# Minibinder variants against a bacterial 4Fe-4S domain-containing protein

The target is a 4Fe-4S domain-containing protein from bacteria.

Target sequence: MYLESISLIKILPCMAEPGKIIVIGEPSRKLDEVLPYLATLPNVISYNPETRTLTLRRQPGFISLYSDKAYITKVQDTEEGLELFKALVDAINATWDHRDELVALTARKHAPRPLDIWTLLPQTNCKKCGEATCMAFACNLLLQERELEECQPMQANEGFAERRATLEAMLA

Starting binder: SRRRRRRLFFRLAKKYNNDFKKFFKFLVGDNYEEYLDKLEALDEADEDESDEIVDELIDLRFIQ

All structures and binding effects described here are computed predictions, not measurements.

## Helices 1 and 2 and the C-terminal end

The first variant combines L to R at position 8 with I to F at position 63, and it is a far better predicted binder than the start. In helix 1, R8 rests against target L102 as the leucine did, and its charge may suit the nearby target E101. In helix 4, I63 grazed target P42 and R57, while F63 only brushes target E145.

Elsewhere, binder R6 gains a hydrogen bond to the backbone of target P42, binder F9 reaches the same proline, and binder K22 meets target A87. Binder R5 leaves target T40, and binder L27 loses its backbone hydrogen bond with target Q59. Neither mutation can be credited alone. Both enter the template, the best design so far, on which each new variant is built.

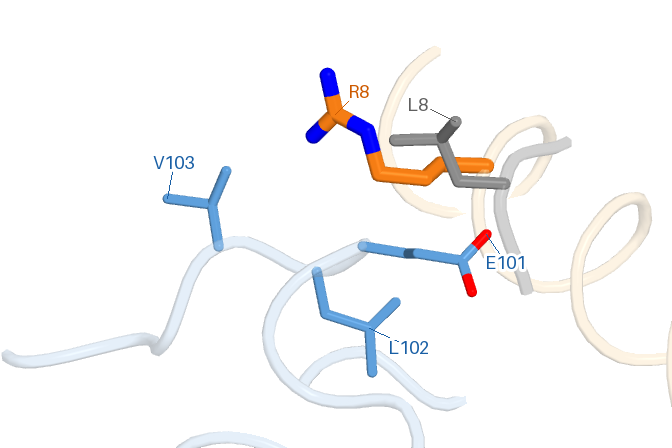
L to R at position 8 near target E101, L102 and V103, with the old side chain gray, the new one orange and target residues blue. Each close-up shows one of several predicted models, with close polar atoms joined by dashes; the description keeps to bonds found in a majority of the models.

With F to I at position 23, computed binding goes down sharply. F23 extends from helix 2 onto a nonpolar patch made of target L41, A87, L88 and A91. The isoleucine variant cannot be docked reliably, which suggests that a shorter, branched side chain fails to fill the space the ring occupies.

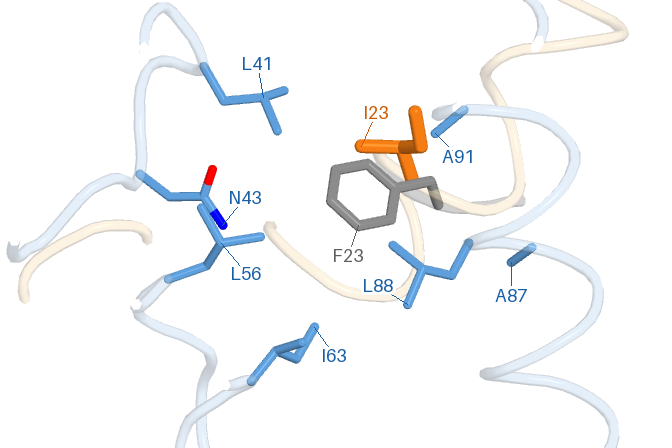
F to I at position 23, overlaid on the template's pose, with target L41, A87, L88 and A91.

L to H at position 12 gives a much poorer predicted binder. In helix 1, L12 lies against target H98, E101 and L102, whereas histidine leaves the binder without a dependable placement. A polar ring is probably a poor substitute for flexible hydrocarbon between these side chains.

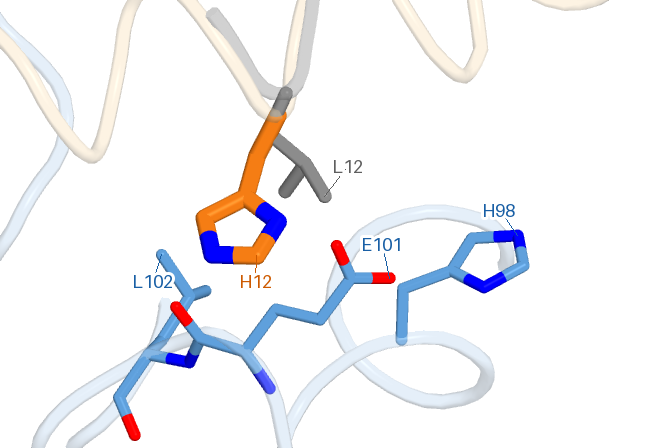
L to H at position 12, overlaid on the template's pose, with target H98, E101 and L102.

The variant with F to L at position 9 underperforms badly in silico. F9 in helix 1 spans target T40, L41, P42, T95 and L102, and with leucine no convincing complex emerges. Since leucine is also hydrophobic, the size and flat face of the ring seem to matter.

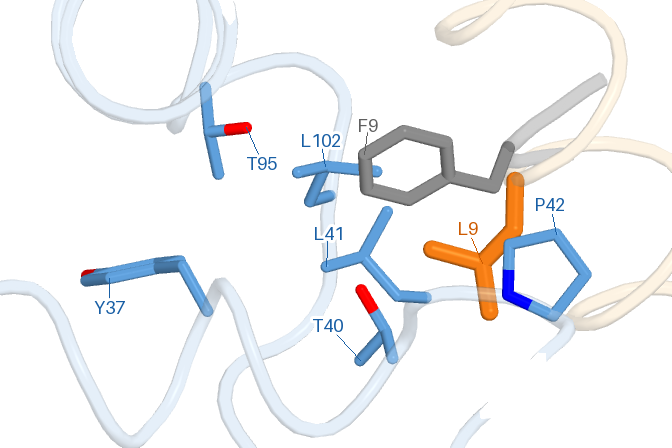
F to L at position 9, overlaid on the template's pose, with target T40, L41, P42, T95 and L102.

## The target's P42 and Q59 loops and neighboring helices

R to L at position 61 sends computed binding up. The arginine in helix 4 only skimmed target Q59, while L61 sits against target P42 and hydrogen-bonds to Q59 through its backbone. Binder R5 also gains contact with target T40 and L105, and binder F62 with target N43. A nonpolar side chain on the proline ring plausibly seats helix 4 more closely. L61 joins the template.

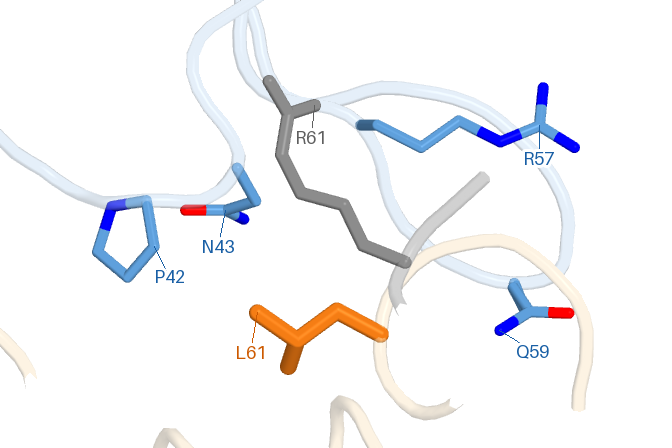
R to L at position 61 beside target P42, N43, R57 and Q59.

After F to L at position 62, computed binding is essentially unchanged. Like the phenylalanine, this helix 4 leucine touches target N43 and R57 and makes a backbone hydrogen bond to target Q59, so these contacts appear not to need a ring. The template keeps F62.

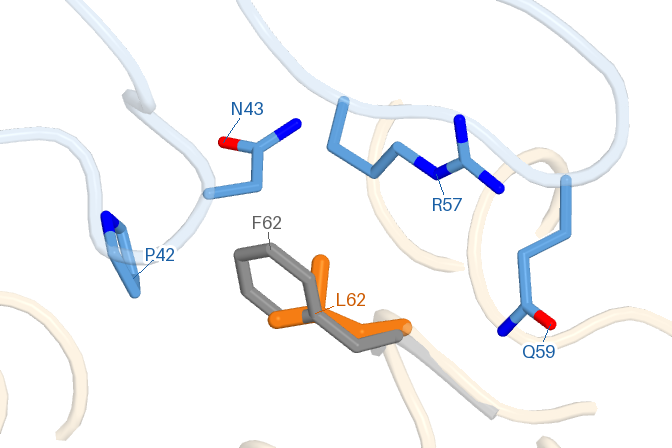
F to L at position 62 beside target P42, N43, R57 and Q59.

L to H at position 12, now made on the template carrying L61, is again a far poorer predicted binder. The leucine's fit against target H98, E101 and L102 gives way to an uncertain binding mode. The added contact in helix 4 apparently cannot compensate for this change in helix 1.

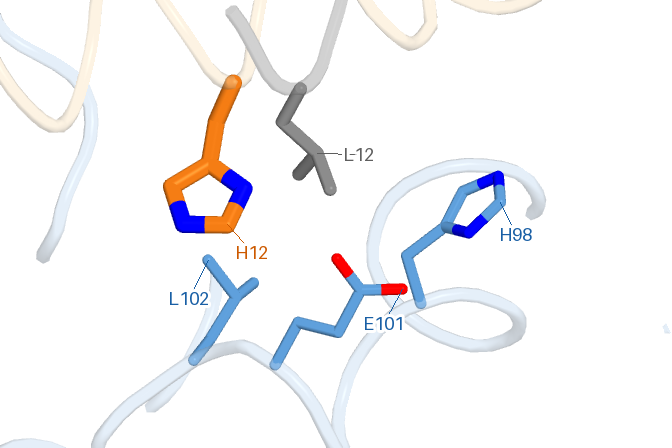
L to H at position 12 among target H98, E101 and L102.

Q to M at position 64 performs on a par with the template in silico. The terminal glutamine has a backbone hydrogen bond to target Q59, which methionine hardly reaches. That bond at the chain's end seems to contribute little, and Q64 stays.

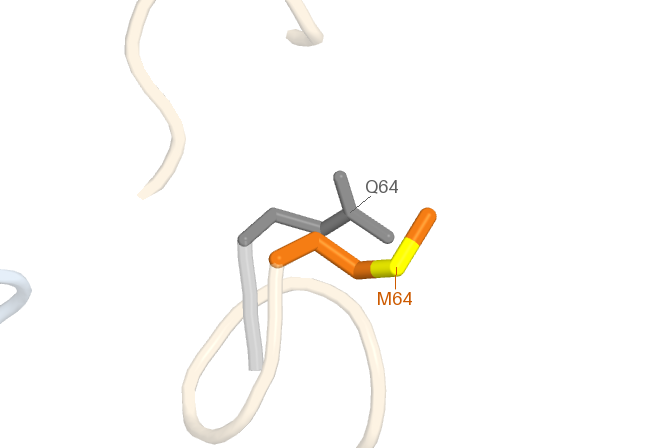
Q to M at position 64, with the template overlaid on the variant's pose and no target residue near enough to draw.

Computed binding goes down with L to G at position 27. L27 in helix 2 leans on target R58, while glycine makes only glancing contact with target Q59. Binder F23 picks up target N43, but binder Y16 stops packing against target E101, and the salt bridge from binder K22 to target D90 disappears. Both the missing side chain and glycine's tendency to loosen helices could contribute.

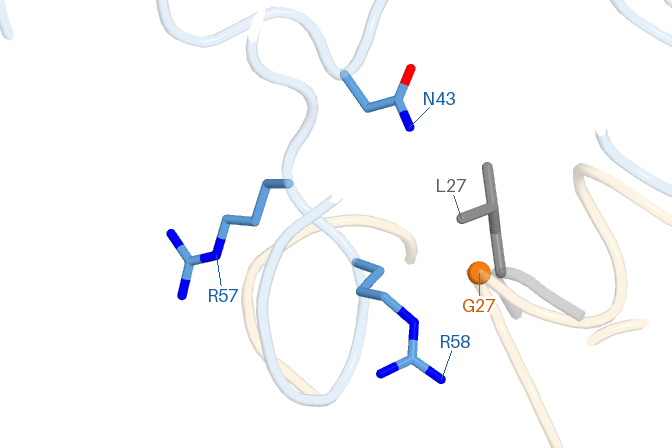
L to G at position 27 near target N43, R57 and R58.

R to V at position 6 makes a poorer predicted binder. From helix 1, valine still touches target P42, but its side chain cannot donate arginine's hydrogen bond to the proline's backbone. Binder I58 also loses touch with P42. The missing hydrogen bond is a likely cause of the decline.

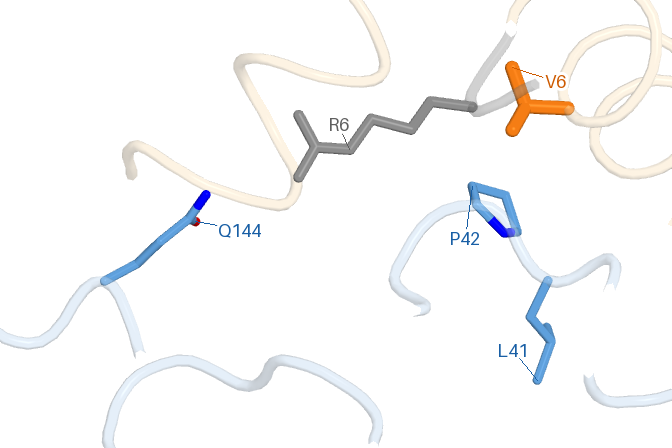
R to V at position 6 near target L41, P42 and Q144.

For F to P at position 23, computed binding drops steeply. The ring's packing against target L41, A87, L88 and A91 has no trustworthy counterpart in the variant. Like isoleucine, proline offers less surface to this patch, and it may also kink helix 2.

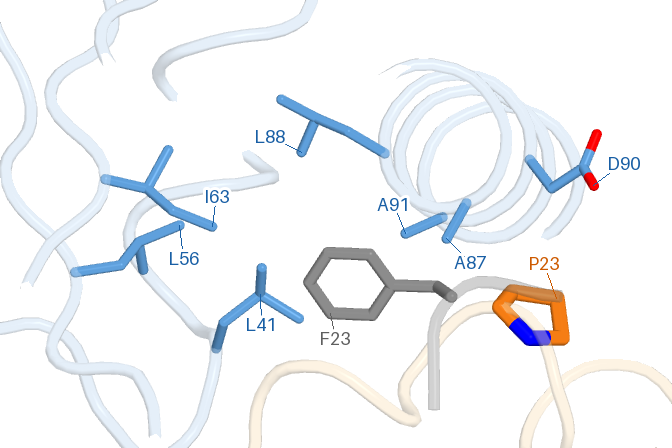
F to P at position 23 facing target L41, A87, L88 and A91.

F to A at position 62 leaves computed binding about level and is not carried forward. Alanine gives up the packing on target N43 and R57 and the backbone hydrogen bond to target Q59, staying just within reach of the latter two. Binder L61 loses its own bond to Q59 as well. Taken with the leucine variant, this suggests that position 62 contributes little despite its contacts.

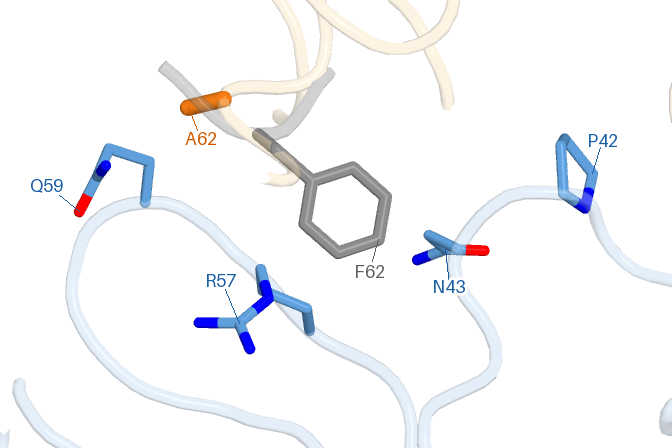
F to A at position 62 beside target P42, N43, R57 and Q59.

Pairing L to F at position 27 with F to Y at position 62 yields a much poorer predicted binder. F27 keeps contact with target R58 and adds target N43. Y62 still lies on target N43 and R57 but lacks the backbone hydrogen bond to target Q59. The two rings might crowd each other around N43, though the contacts do not establish this or show which mutation is responsible.

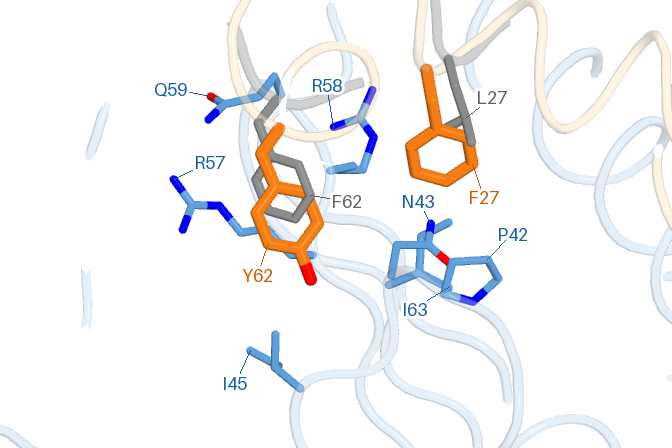
L to F at position 27 and F to Y at position 62 around target N43, R57, R58 and Q59.

## Helix 1 and the body of the binder

F to Y at position 10 underperforms by a wide margin in silico. Either ring reaches from helix 1 to target P42. Binder Y16 gains a hydrogen bond to target H98, while binder K22 loses its salt bridge with target D90. These changes hardly explain so large a drop, although the added hydroxyl may be costly to bury.

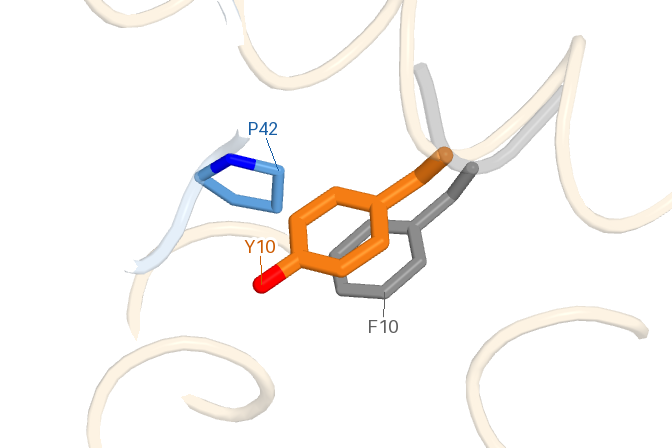
F to Y at position 10 next to target P42.

When R to Y at position 2 is combined with R to A at position 5, computed binding goes far down. Both helix 1 arginines sit near the like charge of target K109, and R5 also lies along target T40 and L105. In the variant, Y2 contacts target L105 and K109, and A5 retains only T40.

Binder Y16 gains a hydrogen bond to target H98 but loses its packing against target E101. Binder R6 loses its hydrogen bond to target P42, and binder R8 parts from target L102. Any relief of charge repulsion seems outweighed by these losses, which cannot be assigned to either mutation alone.

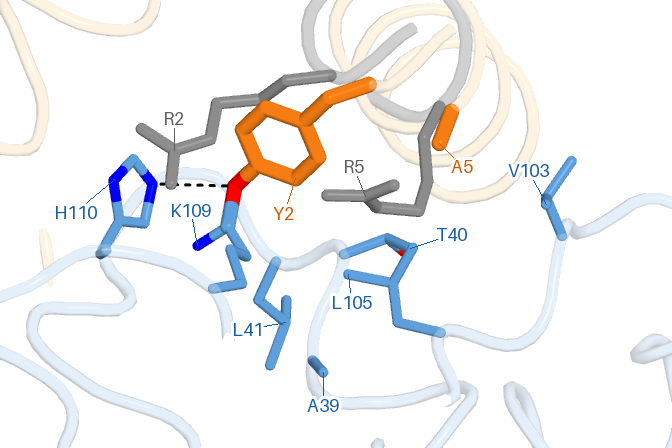
R to Y at position 2 and R to A at position 5, with the template overlaid on the variant's pose, near target T40, L105 and K109.

I to D at position 53 produces a far poorer predicted binder. I53 in helix 4 has no persistent contact with the target, yet the aspartate variant finds no reliable bound arrangement. The effect is presumably indirect, with a charge in place of a hydrophobic side chain disturbing the binder's own fold.

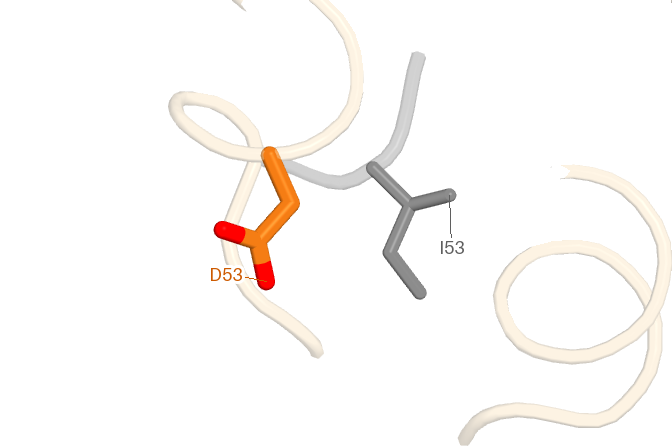
I to D at position 53, overlaid on the template's pose, with no target residue near enough to draw.

Computed binding falls heavily with F to H at position 10. F10 covers target P42, whereas the histidine variant has no well-defined position on the target. Histidine and tyrosine both add polarity to an aromatic ring, so the site appears to prefer a fully nonpolar one.

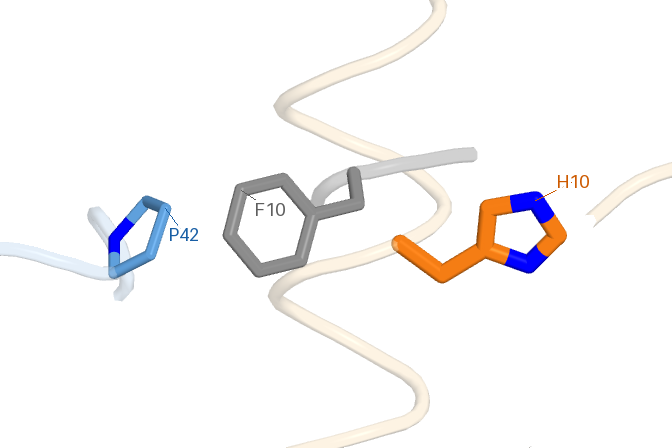
F to H at position 10, overlaid on the template's pose, next to target P42.

## Around target H98 and T40

D to E at position 19 outperforms the template in silico. The aspartate in helix 2 rests on target A94, while glutamate lies against target H98 and hydrogen-bonds to it. The extra methylene probably supplies the reach for this bond, which seems to outweigh being near the like charge of target D97. E19 enters the template.

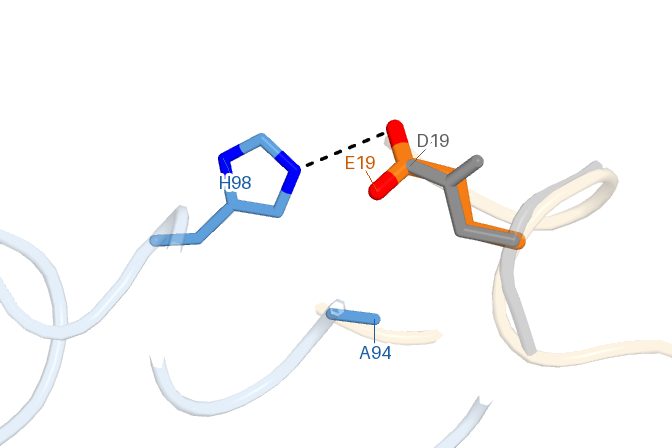
D to E at position 19 near target A94 and H98.

The variant with F to Q at position 9 is a much poorer predicted binder. Glutamine hydrogen-bonds to the backbone of target T40 and still touches P42, but gives up the ring's packing on target T40, L41, T95 and L102. The binder shifts, so that its R6, R8 and L12 no longer pack against target P42, L102 and H98, respectively.

In helix 2, binder F20 gains target L41, binder F23 gains target I63, and binder L27 forms a backbone hydrogen bond with target Q59. As with leucine at position 9, the likely problem is the loss of a broad nonpolar surface, which the new contacts do not replace.

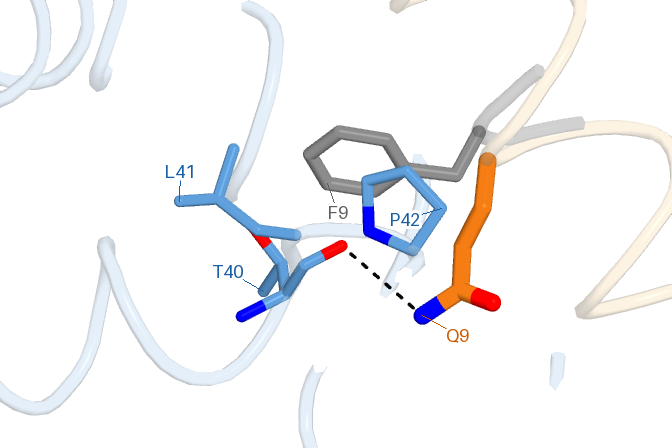
F to Q at position 9, with the template overlaid on the variant's pose, near target T40, L41 and P42.

## The whole interface

The best design carries L to R at position 8, D to E at position 19, R to L at position 61 and I to F at position 63. It is a far better predicted binder than the start, and its interface is modelled with confidence.

Its sequence: SRRRRRRRFFRLAKKYNNEFKKFFKFLVGDNYEEYLDKLEALDEADEDESDEIVDELIDLLFFQ

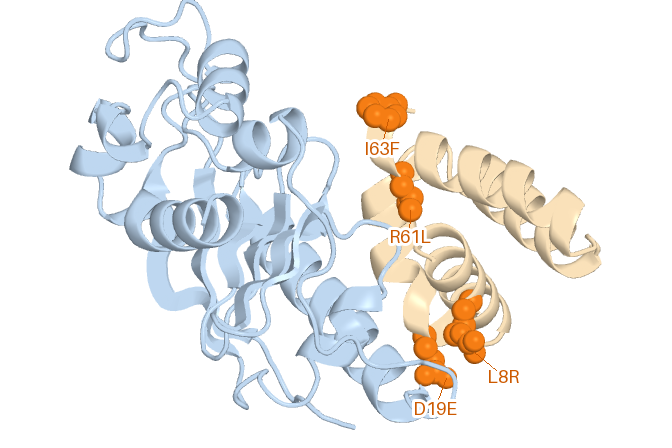
The whole complex, with the target pale blue, the binder pale orange and side chains that differ from the start as orange spheres.

The predictions favor a nonpolar center built from helices 1 and 2. Binder F9 spans target T40 to P42, T95 and L102, binder F10 covers target P42, and binder F23 fills the patch at target L41, A87, L88 and A91. Leucine suits binder position 12, beside target H98 and L102, and position 27, against target R58.

Around this center, they favor arginine at position 6 to bond with the backbone of target P42, leucine at 61 against that proline's ring, and glutamate at 19 to reach target H98. Binder R8 and F63 are supported only as a pair, while positions 62 and 64 tolerate the single mutations tried.

For computed binding, the changes to avoid are smaller side chains at 9 and 23, polar rings at 10 and 12, glycine at 27, valine at 6 and aspartate at 53, even though the last has no steady target partner. The binder combinations Y2 with A5 and F27 with Y62 are also disfavored.